Target, a bacterial DUF3820 family protein: MQQPNPEILKELVIAQMPFGKYKGRILCDLPAYYLEWFAAKGFPEGKLGMQLATLYEIKTNGLGEILEGLKKLR

Starting antibody Fv: VH: EVQLVQSGAEVKKPGASVKVSCKASGYTFKLYTIHWVRQAPGQGLEWIGGILPILGLTKYRRKFQGRVTMTADTSTSTVYMELSSLRSEDTAVYYCTRTNRKLGGLPFAYWGQGTLVTVSS VL: DVQVTQSPSSLSASVGDRVTITCRSSQSLLDGDGKTYLSWYLHKPGKAPQLLIYGASNRLSGVPDRFSGSGSGTDFTLTISSLQPEDFATYYCLQSDYQTYTFGQGTKVEIK

Computed backbone of the complex, before any changes:
């Protein structure tokens, strides 16, 4: 069994979007089209950009099952 | 200038394991999923699975679950695919590949050169 | 799991011929965001697969305009309007459903 980095994953299901249309929304609950907009334009600098890019990859490359498990624990 | 460069050809006996590497350059390695696809002689292309390096998070096609392991080394920007309990049917060219986020439909836009794995007695 | 079937499995054609290859998915490939998760690839022995068409109908930059893709839902078509010598190859469609990736079984286009 692969063991994902649990701290990065936990943050995706508790951290909130700090600005924009979805300010205050938990990152993993951001709509797919919003993440795709960032993917097309470029993700923000720094930790937020890393978190959004990671979430985008999880949701669009067949890895999304992990998020459903983590959402149950919050 | 995304590049994916794979390790060289391998010859293995049935029951052995093989580990193929894919070294990436030209992008932020840890933030993009690397997928693996193979083609056996006379057969079509077949998706095996993928790995997201920042998490070490993997997904495998059900057919390969239990025999395939993918790992990533962010210090060398390299992904590994190990296939165990090899059979002659595993003889194939193995490719690593990556999507292009700017293209709709999630196409595999970037490909390694391929690694021939031959399984024979 | 999504099943993807290409037709025909092989065909023989001459330079200048119009070629049509079909790809049928067991599930609709049009999602709620309007994106179609079907792409077409050309594959020659000894070379990596080459992306031709993404999103069912969008030609990748640098791909000749004799290649076109069409279709939606479950039925998709790749058309080569006038075959050139470099077009003899095996063609694959690929479907993604955000969970797995499924290639069609391939269509080998051979010189007559």
């Amino acid at each position: 069994m692969q063991q994902p980095n649990p701290e990065i994953l936990k943050e995706l299901v508790i951290a909130q979007m700090p600005f924009g249309k979805y300010k205050g929304r938990i990152l993993c609950d951001l709509p797919a089209y919003y993440l795709e907009w960032f993917a097309a334009k470029g993700f923000p600098e720094g930790k937020l950009g890393m978190q959004l890019a990671t979430l985008y990859e999880i949701k669009t490359n067949g890895l999304g099952e992990i998020l459903e498990g983590l959402k149950k624990l919050r | 200038e995304v590049q994916l460069v794979q390790s060289g050809a391998e010859v293995k006996k049935p029951g052995a394991s093989v580990k193929v590497s894919c070294k990436a350059s030209g992008y932020t390695f840890k933030l993009y999923t690397i997928h693996w696809v193979r083609q056996a002689p006379g057969q079509g292309l077949e998706w095996i699975g993928g790995i997201l390096p920042i998490l070490g998070l993997t997904k495998y096609r059900r057919k390969f679950q239990g025999r395939v392991t993918m790992t990533a080394d962010t210090s060398t920007s390299t992904v590994y695919m190990e296939l165990s309990s090899l059979r002659s049917e595993d003889t194939a060219v193995y490719y690593c590949t990556r999507t292009n986020r700017k293209l709709g439909g999630l196409p595999f836009a970037y490909w390694g050169q391929g690694t021939l794995v031959t399984v024979s007695s | 799991d999504v099943q993807v079937t290409q037709s025909p499995s092989s065909l023989s054609a001459s330079v200048g011929d119009r070629v049509t290859i079909t790809c049928r998915s067991s599930q609709s490939l049009l999602d709620g965001d309007g994106k179609t998760y079907l792409s077409w690839y050309l594959h020659k022995p000894g070379k990596a697969p080459q992306l031709l068409i993404y999103g069912a109908s969008n030609r990748l930059s640098g791909v000749p305009d004799r290649f076109s893709g069409s279709g939606s839902g479950t039925d998709f078509t790749l058309t080569i309007s006038s075959l050139q010598p470099e077009d003899f190859a095996t063609y694959y469609c690929l479907q993604s459903d955000y969970q797995t990736y499924t290639f069609g079984q391939g269509t080998k286009v051979e010189i007559k």

The structures and outcomes reported here were computed, and remain plausible predictions that no experiment has checked.

## Variant 1

The first variant had arginine in place of H:Thr33 and valine in place of H:Leu57 (H: and L: mark the binder's sequentially numbered heavy and light chains; target residues have no prefix). The threonine had hydrogen-bonded to Glu57 and touched Asn61, while the leucine had lain against Pro4, Leu63 and Ile66.

The pair was expected to hurt greatly relative to the start. No reliable pose emerged, so contacts could not explain the loss.

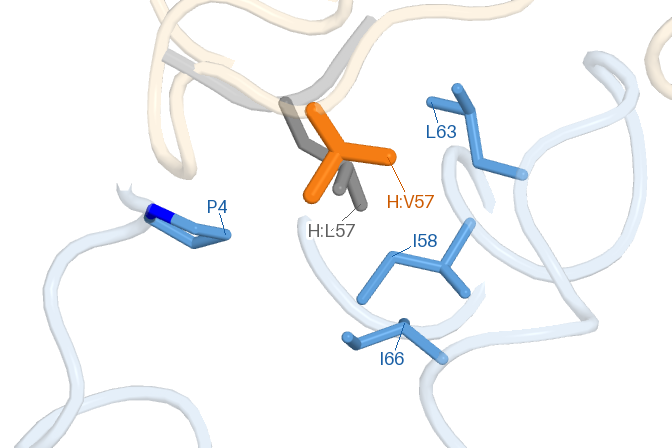
Valine (orange) in place of H:Leu57 (gray), overlaid on the earlier pose, with target residues Pro4, Leu63 and Ile66 (blue). Throughout, dashed lines are the polar contacts of just the one model drawn; the text follows the consensus of the predictions, so the two can differ.

## Variant 2

Lysine in place of H:Tyr32 came with threonine in place of H:Arg101. The tyrosine had only grazed Glu57, whereas the arginine had formed a salt bridge with it and rested against Ala39 and Tyr56.

These mutations were expected to hurt. H:Lys32 took over the salt bridge, but H:Thr101 reached only Tyr56. Losing the arginine's broad packing may have been the cost, although neither mutation was tested alone.

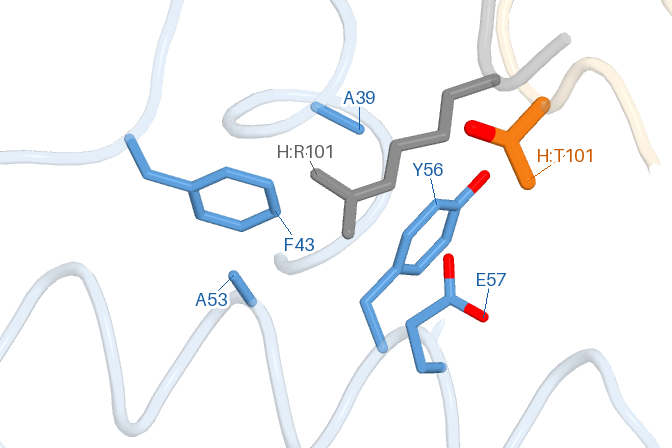
Threonine in place of H:Arg101, with target Ala39, Tyr56 and Glu57.

## Variant 3

This variant carried valine in place of H:Leu55 and aspartate in place of H:Leu57. Between them, the leucines had covered Pro4, Ile8, Leu9, Thr54, Ile58, Leu63 and Ile66, and H:Leu55 had shared a backbone hydrogen bond with Asn5.

The combination was expected to hurt severely, and the binder could not be placed with confidence. A shorter side chain and a charge probably suited this largely nonpolar surface poorly.

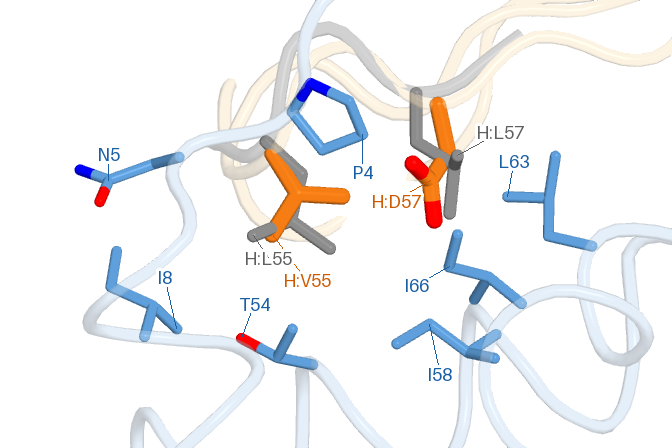
Valine in place of H:Leu55 and aspartate in place of H:Leu57, overlaid on the earlier pose, with target Ile8, Ile58 and Leu63.

## Variant 4

Asparagine in place of L:Asp33 was paired with leucine in place of L:Tyr98. The aspartate had sat near the similarly charged Glu36; the tyrosine had touched Thr60 and made a backbone hydrogen bond with Gly62.

Expected to help, the pair became the running best. L:Asn33 settled against Tyr33, and L:Leu98 preserved both of the tyrosine's contacts. Relief of charge repulsion was a plausible reason, though this variant did not separate the mutations.

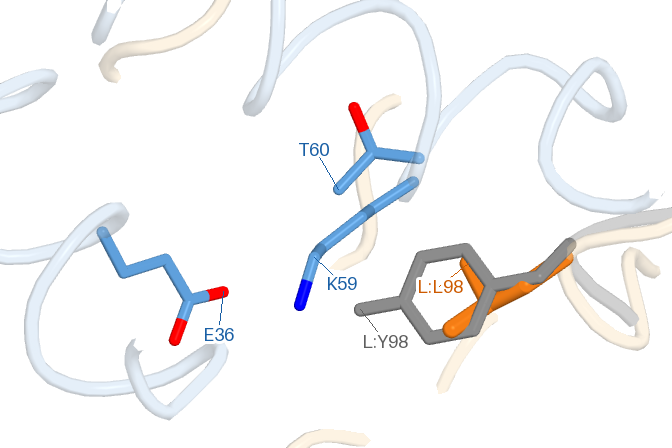
Leucine in place of L:Tyr98, with target Glu36, Lys59 and Thr60.

## Variant 5

CDR-L3 received phenylalanine in place of L:Gln99 and histidine in place of L:Tyr101. The glutamine had brushed Gly62, while the tyrosine had hydrogen-bonded to the Thr60 backbone and leaned on Asn61.

Together they were expected to hurt. L:Phe99 remained peripheral, and L:His101 held no lasting contact, perhaps because histidine was too short to reach the Thr60 backbone.

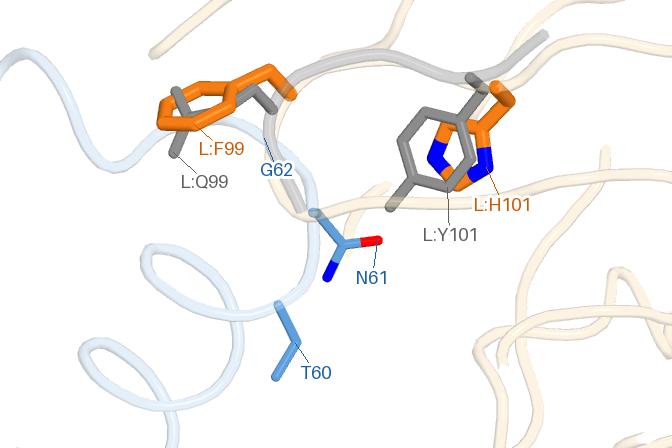
Histidine in place of L:Tyr101 and phenylalanine in place of L:Gln99, with target Thr60, Asn61 and Gly62.

## Variant 6

Arginine was introduced in place of L:Tyr37, a CDR-L1 residue without a persistent target contact.

The mutation was expected to help and was carried forward. The arginine also lacked a stable partner, although L:Asn33 gained a hydrogen bond to Glu36. Direct contacts did not explain the gain; positive charge near Glu36 may have contributed.

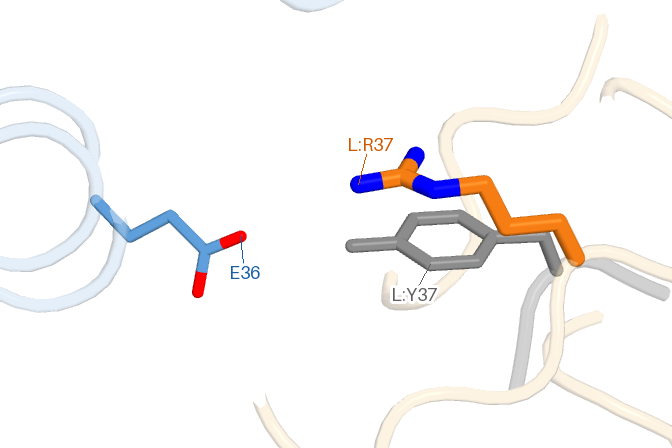
Arginine in place of L:Tyr37, with target Glu36.

## Variant 7

Next came arginine in place of L:Tyr101, which had hydrogen-bonded to the Thr60 backbone and touched Asn61.

This change was expected to help, and it joined the running best. L:Arg101 kept the bond to Thr60, and both it and H:Thr33 gained hydrogen bonds to Asn61, while H:Arg101 lost its packing against Glu57. A long, flexible donor probably reached this helix end and the adjoining loop as histidine could not.

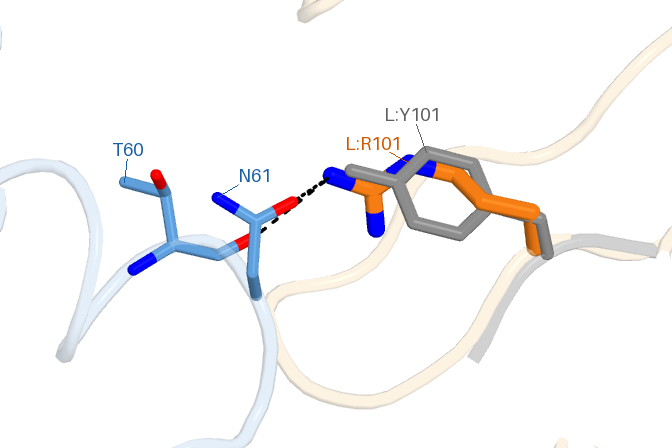
Arginine in place of L:Tyr101, with the old binder overlaid on the new pose beside target Thr60 and Asn61.

## Variant 8

Phenylalanine in place of H:Leu57 accompanied histidine in place of L:Arg37. In the running best, the leucine contacted Ile58, Leu63 and Ile66, and the arginine now formed a salt bridge with Glu36.

The pair was expected to make little difference and was not kept. H:Phe57 additionally reached Leu9, while L:His37 lost the salt bridge. The two effects may have cancelled, or both may have been small.

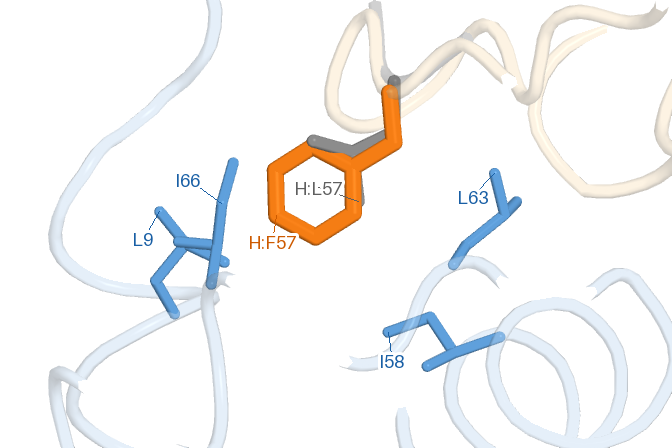
Phenylalanine in place of H:Leu57, with target Leu9, Ile58, Leu63 and Ile66.

## Variant 9

Arginine in place of H:Thr33 was tested alone. This CDR-H1 threonine had hydrogen-bonded to Glu57 and Asn61.

The mutation was expected to hurt. H:Arg33 held Asn61 but not Glu57, H:His35 lost its hydrogen bond to Asn61, and H:Leu52 parted from Leu63. A long, charged side chain seemed hard to accommodate here, despite the nearby glutamate.

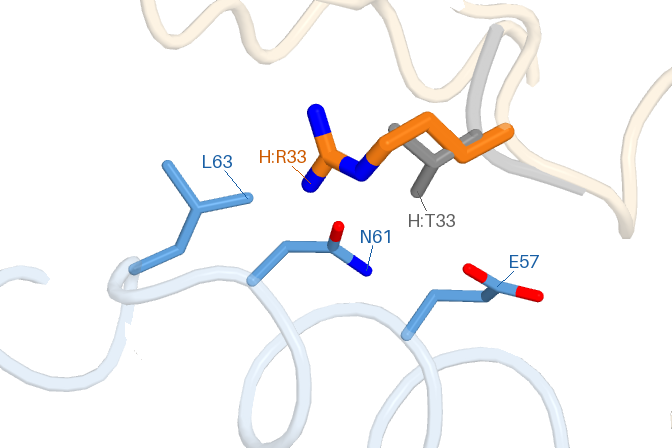
Arginine in place of H:Thr33, with target Glu57, Asn61 and Leu63.

## Variant 10

Here tyrosine stood in place of H:Thr33, the hydrogen-bonding partner of Glu57 and Asn61.

It was expected neither to help nor to hurt, so threonine stayed. H:Tyr33 gave up those bonds and lay against Asn61 and Leu63, while H:Lys59 gained a hydrogen bond to the Gly62 backbone. The new contacts may have compensated for the old.

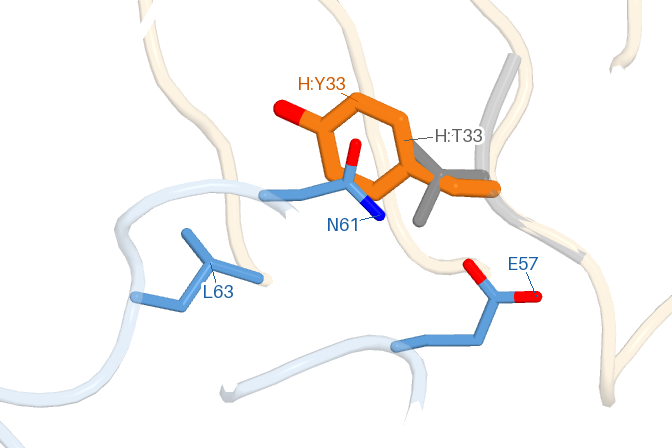
Tyrosine in place of H:Thr33, with target Glu57, Asn61 and Leu63.

## Variant 11

Lysine was tried in place of L:Leu98, which had touched Thr60 and bonded to Gly62 backbone to backbone.

No appreciable effect was expected, and the running best stood. L:Lys98 retained both contacts and added a backbone hydrogen bond with Asn61. Reliance on main-chain bonds probably made the side chain's identity less important.

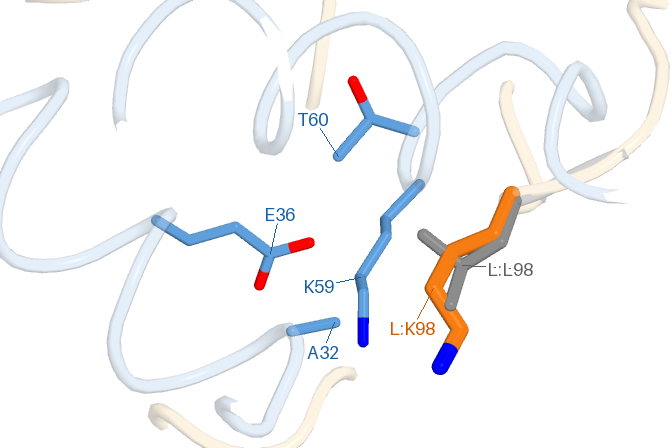
Lysine in place of L:Leu98, with target Ala32, Glu36 and Thr60.

## Variant 12

CDR-H2 received tyrosine in place of H:Leu52, which had rested against Glu57 and Leu63.

The mutation was expected to be neutral and was set aside. H:Tyr52 touched Glu57 and hydrogen-bonded to Thr54, but H:Leu55 lost contact with Thr54 and Ile58. The larger ring apparently gained at its neighbour's expense.

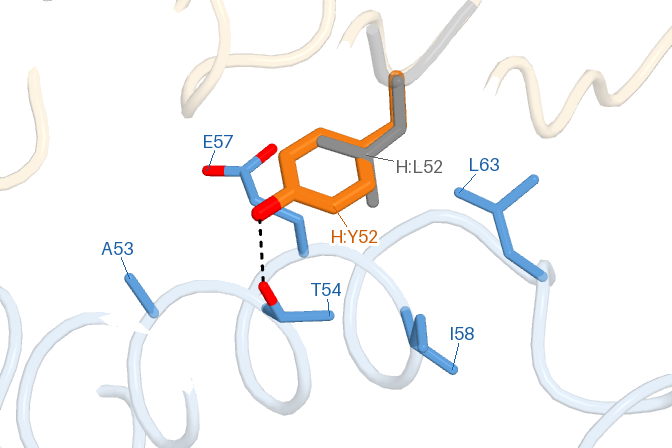
Tyrosine in place of H:Leu52, with target Thr54, Glu57 and Leu63.

## Variant 13

This variant had histidine in place of H:Tyr32, which had made only glancing contact with Glu57.

Little change was expected, and tyrosine was retained. The histidine's contact was equally marginal, suggesting that neither ring contributed much.

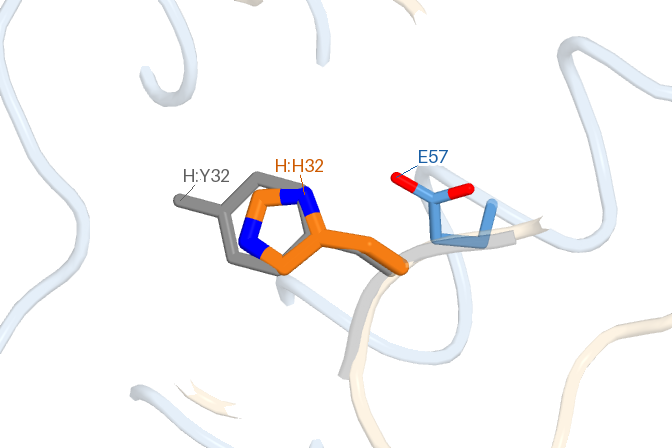
Histidine in place of H:Tyr32, with target Glu57.

## Variant 14

Isoleucine in place of H:Thr33 was combined with arginine in place of L:Leu98. The threonine had bonded to Glu57 and Asn61, and the leucine had contacted Thr60 and Gly62.

With no net effect expected, neither was adopted. H:Ile33 kept the backbone bond to Glu57, and L:Arg98 added a salt bridge with Glu36, possibly offsetting lost contacts from H:His35 to Asn61, H:Leu52 to Leu63 and H:Leu55 to Ile58. The first two losses also occurred in variant 9, so they alone were unlikely to explain that result.

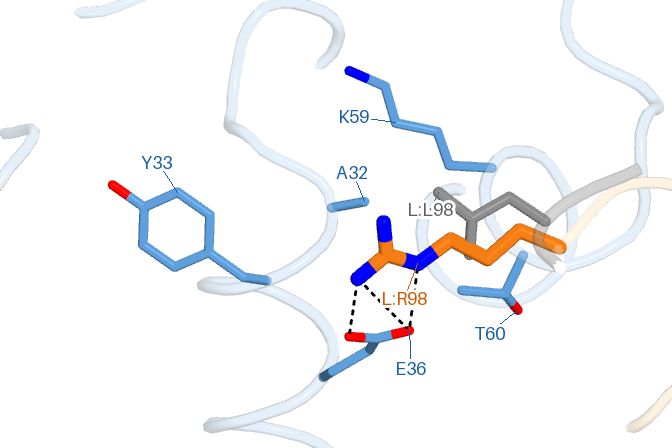
Arginine in place of L:Leu98, with target Ala32, Glu36 and Thr60.

## Variant 15

Tyrosine in place of L:Leu98 restored the starting residue where leucine had contacted Thr60 and Gly62.

The reversal was expected to matter little, and leucine remained. L:Tyr98 kept those contacts and hydrogen-bonded to Glu36, while L:Arg37 lost its salt bridge there. This tolerance suggested that L:Asn33 had supplied the gain in variant 4, although the surrounding residues had since changed.

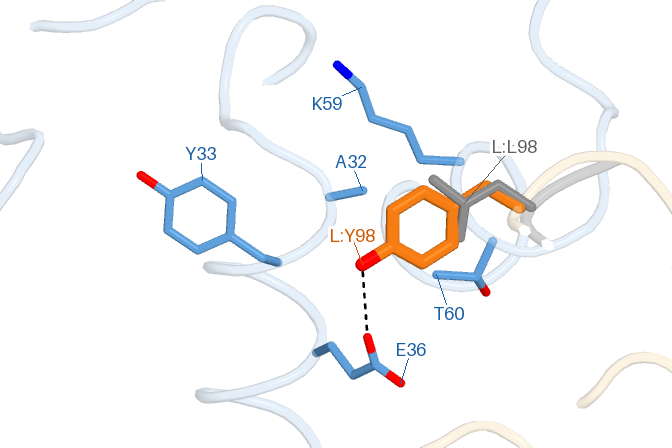
Tyrosine in place of L:Leu98, with target Ala32, Glu36 and Thr60.

## Variant 16

Threonine was introduced in place of H:Lys59, which had only skimmed Asn61, Gly62 and Leu63.

Expected neither to help nor to hurt, it was not carried forward. H:Thr59 lay against Leu63, an edge contact that apparently added little.

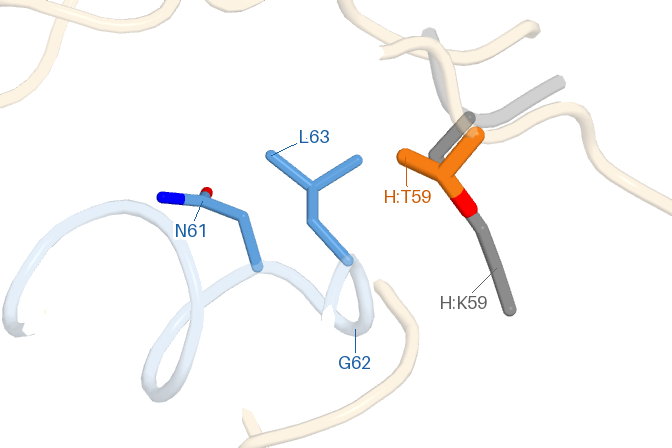
Threonine in place of H:Lys59, with target Asn61, Gly62 and Leu63.

## Resulting design

The overall best was variant 7: VH: EVQLVQSGAEVKKPGASVKVSCKASGYTFKLYTIHWVRQAPGQGLEWIGGILPILGLTKYRRKFQGRVTMTADTSTSTVYMELSSLRSEDTAVYYCTRTNRKLGGLPFAYWGQGTLVTVSS VL: DVQVTQSPSSLSASVGDRVTITCRSSQSLLDGNGKTRLSWYLHKPGKAPQLLIYGASNRLSGVPDRFSGSGSGTDFTLTISSLQPEDFATYYCLQSDLQTRTFGQGTKVEIK

It carried asparagine in place of L:Asp33, arginine in place of L:Tyr37, leucine in place of L:Tyr98 and arginine in place of L:Tyr101. Together these were expected to help greatly relative to the start, and the interface was modelled with confidence.

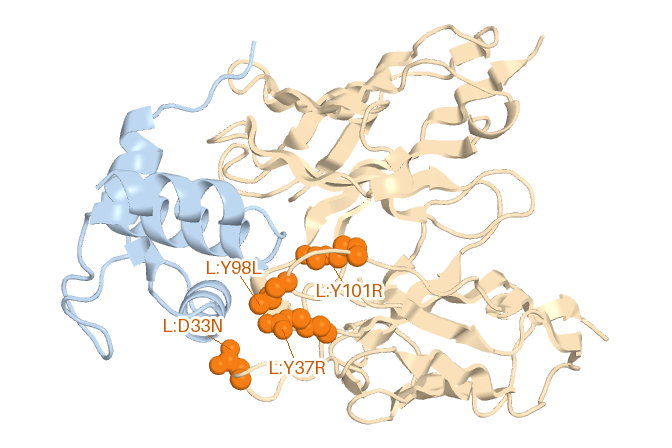
The whole complex, with the target pale blue, the binder pale orange and side chains that differ from the start as orange spheres.

The predictions favored hydrophobic side chains at H:55 and H:57, where leucines covered Ile8, Leu9, Ile58, Leu63 and Ile66. They also favored arginine at H:101, beside Tyr56 and Glu57, and a long hydrogen-bond donor at L:101 for Thr60 and Asn61. Near Glu36, they preferred arginine at L:37 and probably an uncharged residue at L:33. H:33 accepted threonine, tyrosine or, in a paired variant, isoleucine, and L:98 tolerated varied side chains.

The predictions disfavored arginine at H:33. On the evidence of paired mutations only, they also argued against shorter or acidic replacements for H:Leu55 and H:Leu57, and against shortening the side chain at H:101 or L:101.